# Nanobody variants against bacterial ribosomal protein uL18

The target is the bacterial large ribosomal subunit protein uL18: MSSKTLSSRKRVHRRIRKKISGTATRPRLSVYRSNKSIYAQLINDETATTLVAACLKEVEVSGSKIDQARAVGRALATKAMEAGITTVVFDRSGYIYHGRVKALAEGARGERKEDGTNELLQF

The starting binder is a nanobody (VHH): QLQLVESGGGLVQAGGSLRLSCTASGSTNNMGWFRQGPGKEREFVAVINLDSGKTYYVDSVKGRFTISRDNAKNTLYLQMNSLKSEDTAVYYCAAILISGGSLHKYWGKGTRVTVSS

The site combines the target's helical residues T78 and M81 to A83, strand residues T49 to V52, and loop residues including A24, G84 to T87, L120 and Q122. Numbering runs sequentially along each chain and follows no antibody scheme. Every structure and outcome here comes from a prediction model, with no binding measured. Each candidate is built on and compared with the baseline, the best design so far.

1. What happens with Y56→N, when the binder's tyrosine rests against target M81 and E82? The mutation is predicted to impair binding severely, and the starting design remains the baseline. The model cannot place the candidate reliably, perhaps because a small polar amide covers less of the target than an aromatic ring.

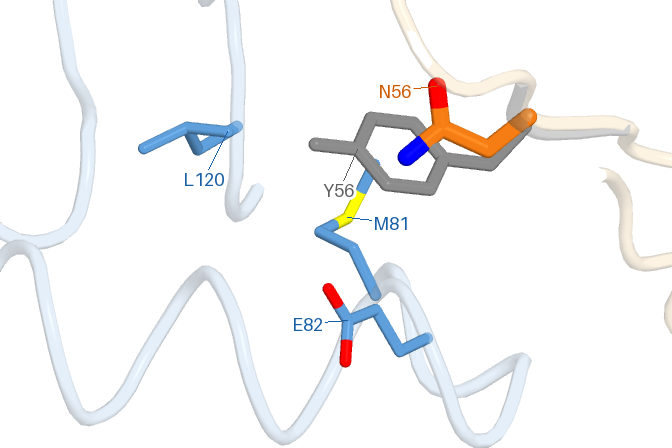
Y56→N laid onto the baseline's pose, with the old side chain gray, the new one orange, and target M81, E82 and L120 blue. Throughout, dashed lines are the polar contacts of just the one model drawn; a bond that most other predictions lack is treated as absent in the text.

2. How do I96→V and S102→H fare together, given that the isoleucine contacts target A83 and the serine grazes target T49? The calculation strongly disfavors the pair, which is dropped. No dependable complex emerges. Valine may be too short to reach the alanine, or histidine too bulky, but the effects cannot be separated.

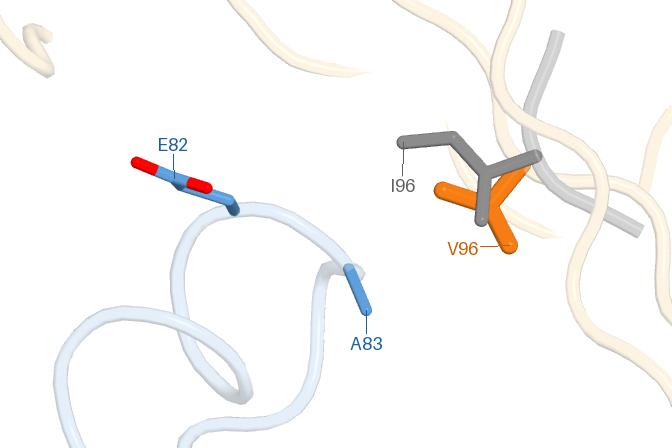
I96→V beside target E82 and A83.

3. What if I96→V comes with S102→K, altering the same contacts with target A83 and T49? This too is expected to be a much weaker binder, with no reliable placement, and is set aside. Suspicion falls on the shared valine, although position 102 might simply tolerate neither larger residue.

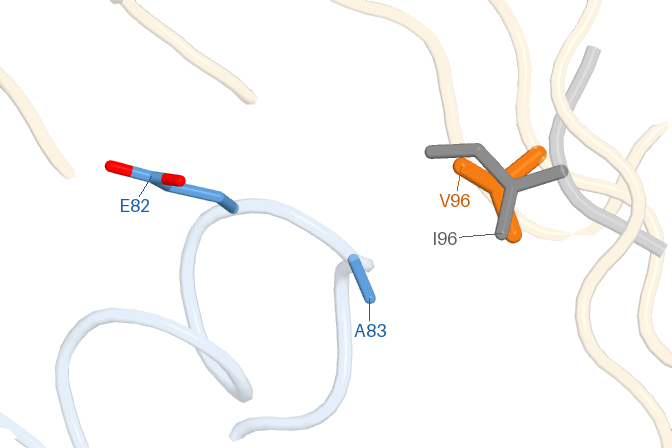
I96→V in this candidate, with target E82 and A83.

4. Binder N30 hydrogen-bonds to the backbone of target A83 and lies against G84, while binder G100 brushes target T49. What follows from N30→G with G100→E? The pair is expected to hurt badly and is not kept. The binding geometry becomes uncertain, possibly through loss of the asparagine's hydrogen bond, though glutamate also adds charge and restricts a flexible position.

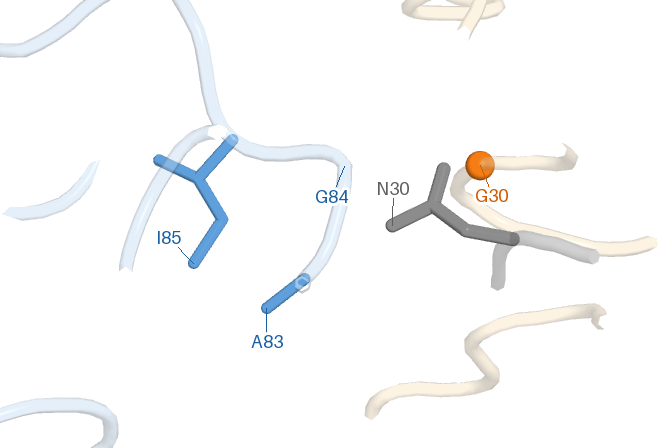
N30→G near target A83, G84 and I85.

5. What does I98→P do where the isoleucine leans on target A24? It is predicted to impair binding, so I98 stays. Proline makes no lasting contact with the target, probably because its ring folds back onto the backbone and lacks isoleucine's nonpolar reach.

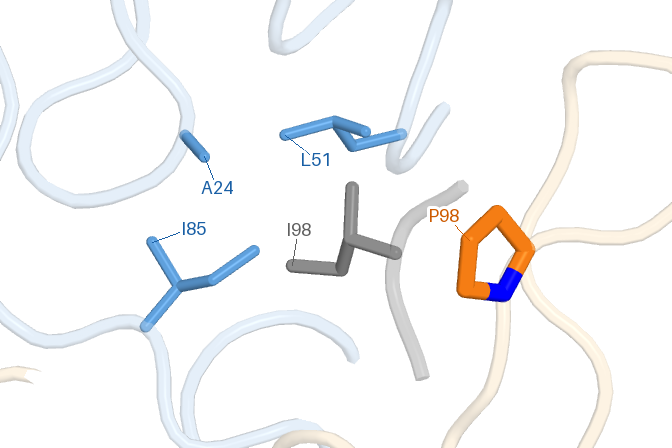
I98→P with target A24, L51 and I85.

6. Binder V47 sits against target E82 and G84, so what comes of V47→W? The mutation is heavily disfavored by the calculation, and valine remains. With no trustworthy complex to inspect, a reasonable inference is that the large indole keeps the surfaces apart.

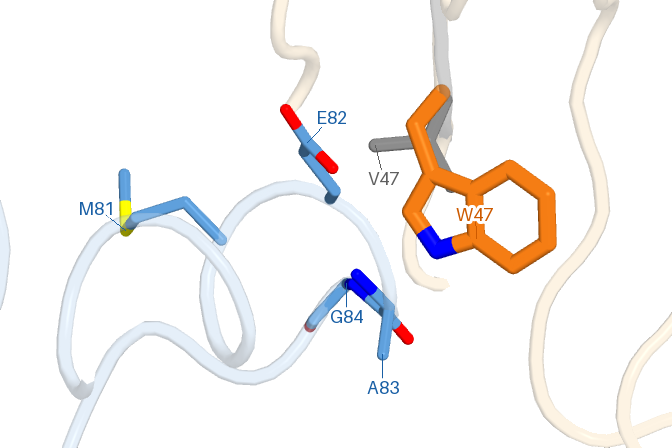
V47→W laid onto the baseline's pose, with target M81, E82, A83 and G84.

7. Does L103→I matter, where the leucine touches target L51? It is predicted to improve binding, and this candidate becomes the baseline. Isoleucine keeps target L51 and also meets A83, while binder I98 gains contact with target I85. Branching closer to the backbone seems to suit this nonpolar patch between strand and helix.

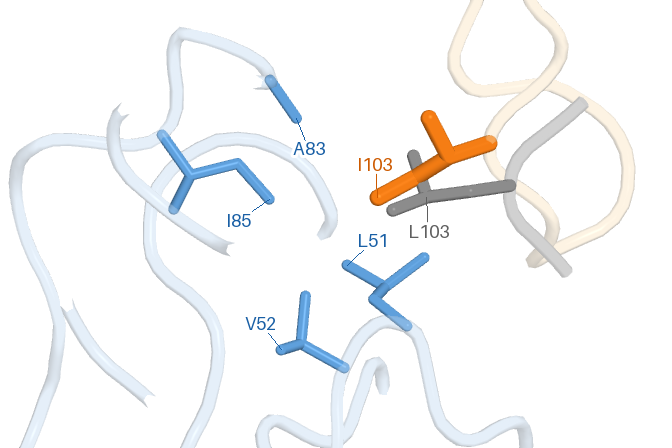
L103→I among target L51, V52, A83 and I85.

8. What is the effect of N30→Y, replacing the amide that bonds to the target's A83 backbone and touches G84? A much weaker binder is expected, so N30 is retained. The model settles on no clear arrangement. Tyrosine can donate a hydrogen bond, but its hydroxyl probably lies too far out to reproduce this one.

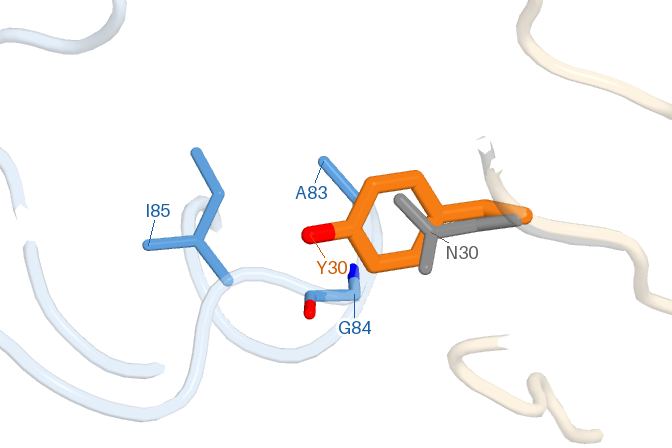
N30→Y laid onto the baseline's pose, near target A83, G84 and I85.

9. How does Y56→L fare, with the tyrosine now touching target M81, E82 and L120? It is expected to hurt greatly, and the baseline stands. The candidate has no convincing bound position, which suggests that nonpolar character alone cannot replace a flat ring here.

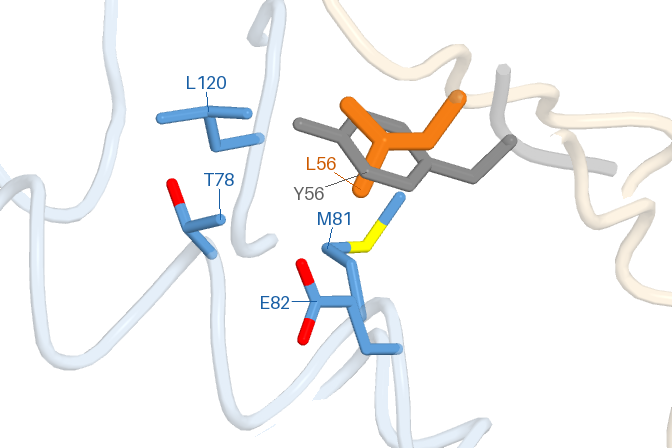
Y56→L facing target T78, M81, E82 and L120.

10. What about I103→Y, where the isoleucine spans target L51 and A83? The calculation disfavors it sharply, and I103 stays. Its contacts cannot be read reliably, but a long ring with a polar tip plausibly fits poorly where compact aliphatic side chains sit.

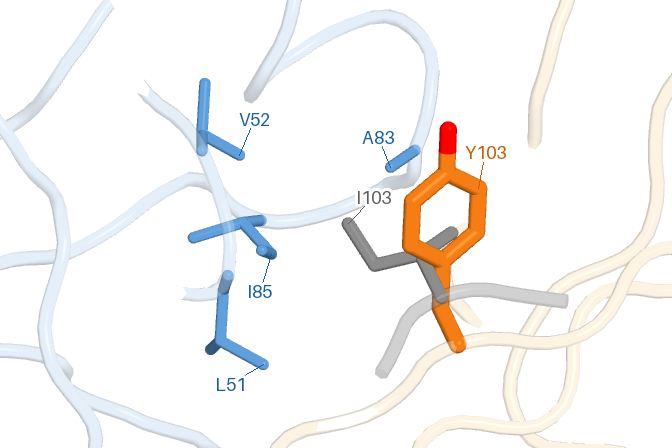
I103→Y laid onto the baseline's pose, with target L51, V52, A83 and I85.

11. How does V47→L affect the valine's seat against target E82 and G84? Binding is predicted to be greatly impaired, and the mutation is discarded. As with tryptophan, the placement is unresolved. Both replacements are larger than valine, so space here is probably tight.

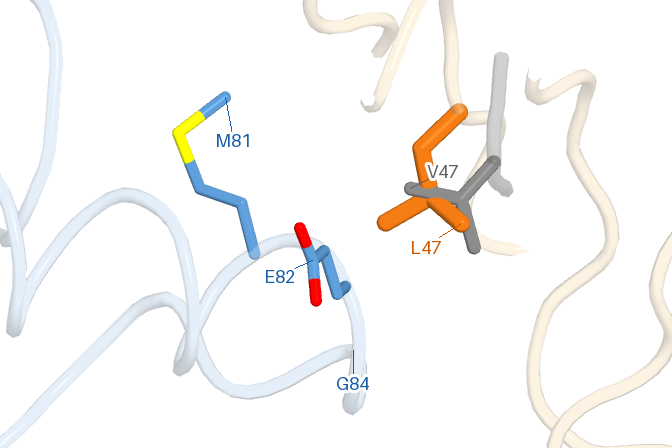
V47→L beside target M81, E82 and G84.

12. What happens when Y56→F removes the hydroxyl from the ring lying on target M81, E82 and L120? Predicted binding is about the same, and the baseline keeps tyrosine. Phenylalanine touches the same residues, implying that the ring does most of the work.

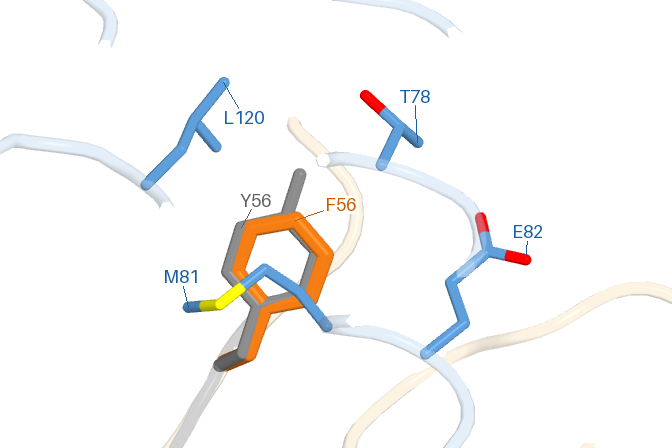
Y56→F with target T78, M81, E82 and L120.

13. Binder K54 rests on target T86, while binder K105 has no persistent partner on the target. Where do K54→I and K105→Y lead? The pair is favored by the calculation, and both enter the baseline. I54 still meets target T86, and Y105 skims target E82 and A83. Isoleucine may suit threonine's methyl group better, but neither mutation can be credited alone.

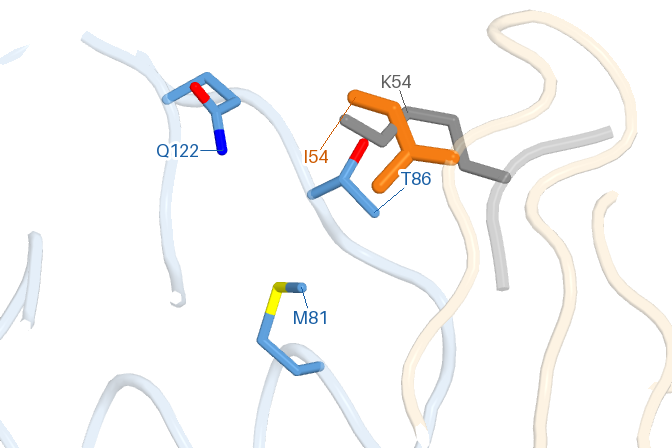
K54→I near target M81, T86 and Q122.

14. What does S52→N change, given that the serine only just reaches target T86? The mutation is expected to help and is carried forward. Asparagine forms a hydrogen bond to that threonine, likely because its longer side chain brings a polar group within range.

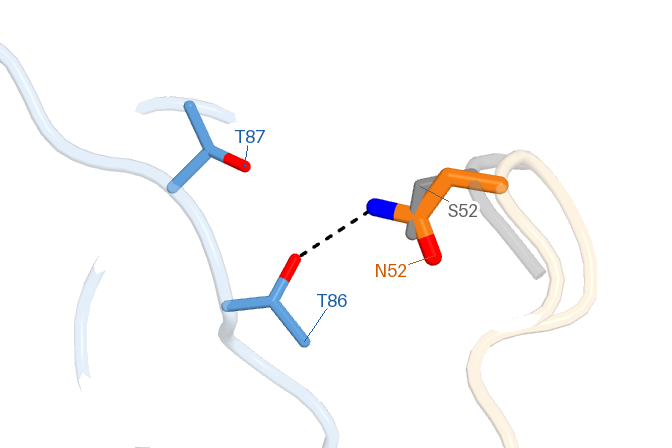
S52→N beside target T86 and T87.

15. How does Y56→W compare with the tyrosine covering target M81, E82 and L120? This candidate is expected to be a far weaker binder and is left behind. Tryptophan keeps those partners and adds target E119, so the contacts do not explain the result. The larger ring system may fit with more strain.

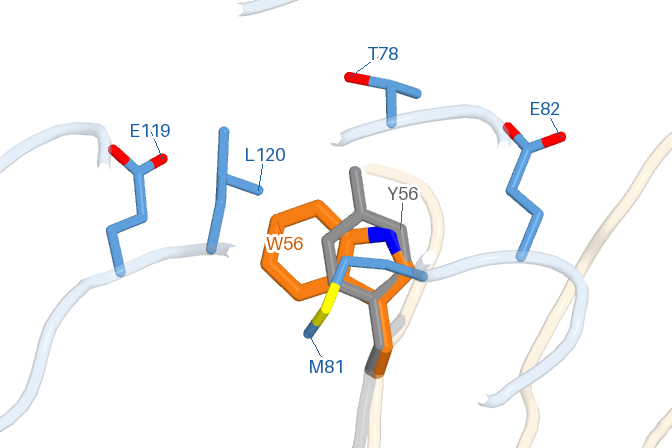
Y56→W among target T78, M81, E82, E119 and L120.

16. Binder N49 hydrogen-bonds to the backbone of target G84, so what follows from N49→S? The calculation disfavors it, and asparagine stays. Serine bonds to the same backbone, leaving the cause unclear, though its shorter reach could give poorer geometry.

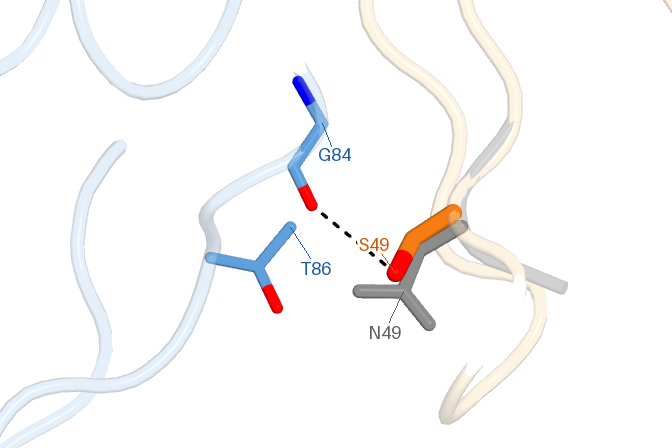
N49→S with target G84 and T86.

17. What comes of Y105→W, where the tyrosine lightly contacts target E82 and A83? It is predicted to impair binding substantially and is not adopted. Tryptophan presses more closely on target A83 and leaves E82. That hardly accounts for so large an effect, though its bulk may disturb its neighbors.

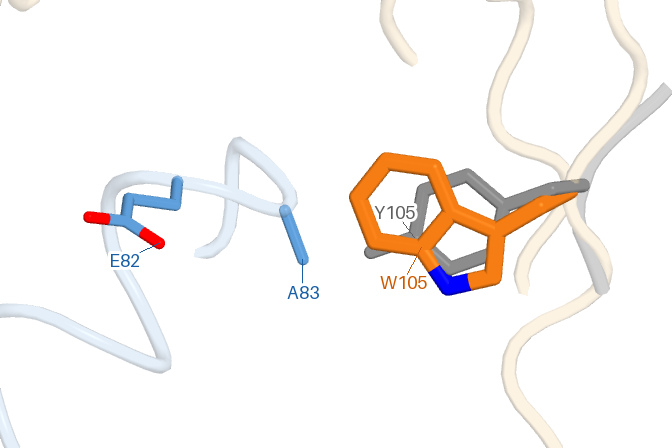
Y105→W beside target E82 and A83.

18. And what does Y105→R do at that same light contact with target E82 and A83? It is expected to make little difference, so tyrosine remains. Arginine grazes target A83, and binder N30 loses a hydrogen bond that it makes to the target's G84 backbone in the baseline. Position 105 apparently does not require a ring.

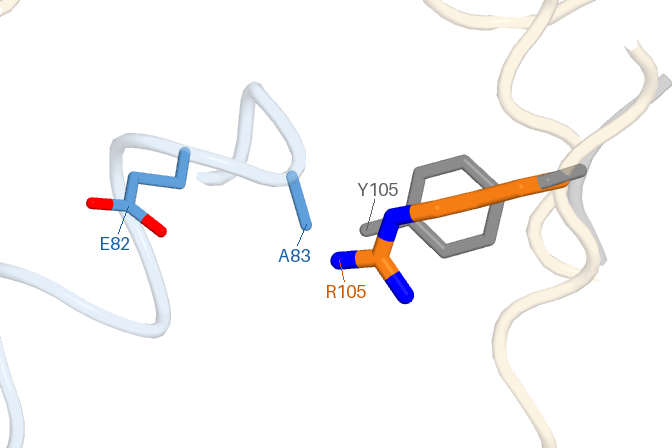
Y105→R beside target E82 and A83.

The best design overall carries S52→N, K54→I, L103→I and K105→Y, has a confidently modelled interface, and is expected to be a much stronger binder than the start: QLQLVESGGGLVQAGGSLRLSCTASGSTNNMGWFRQGPGKEREFVAVINLDNGITYYVDSVKGRFTISRDNAKNTLYLQMNSLKSEDTAVYYCAAILISGGSIHYYWGKGTRVTVSS

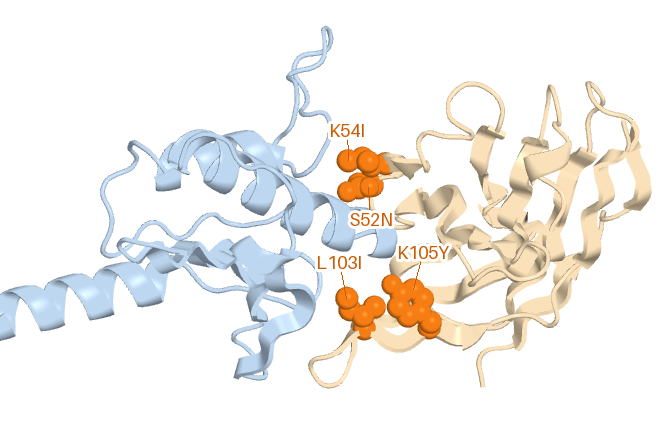
The whole final complex, with the target pale blue, the binder pale orange, and side chains that differ from the start as orange spheres.

The predictions favor a binder that closely follows target M81 to T86. Asparagines suit the polar contacts: binder N30 bonds to the backbone of target A83 and G84, binder N49 to the backbone of target G84, and binder N52 to target T86, which binder I54 also touches. The backbone of binder G101 adds a hydrogen bond to target T49.

Around these bonds, the model prefers closely sized side chains. Binder position 56 is best served by a six-membered aromatic ring, tyrosine or phenylalanine, over target M81, E82 and L120. Position 47 favors a small valine against target E82 and G84, with binder F44 also on that glutamate. Isoleucines at binder positions 96, 98 and 103 cover the nonpolar patch of target A24, L51, A83 and I85, while the peripheral position 105 accepts tyrosine or arginine.

The calculations argue against enlarging V47, replacing N30, shortening N49, or removing the ring at 56. They also disfavor proline at 98, tyrosine at 103, and tryptophan at 56 or 105. Valine at 96 deserves caution, although it appears only alongside mutations at 102.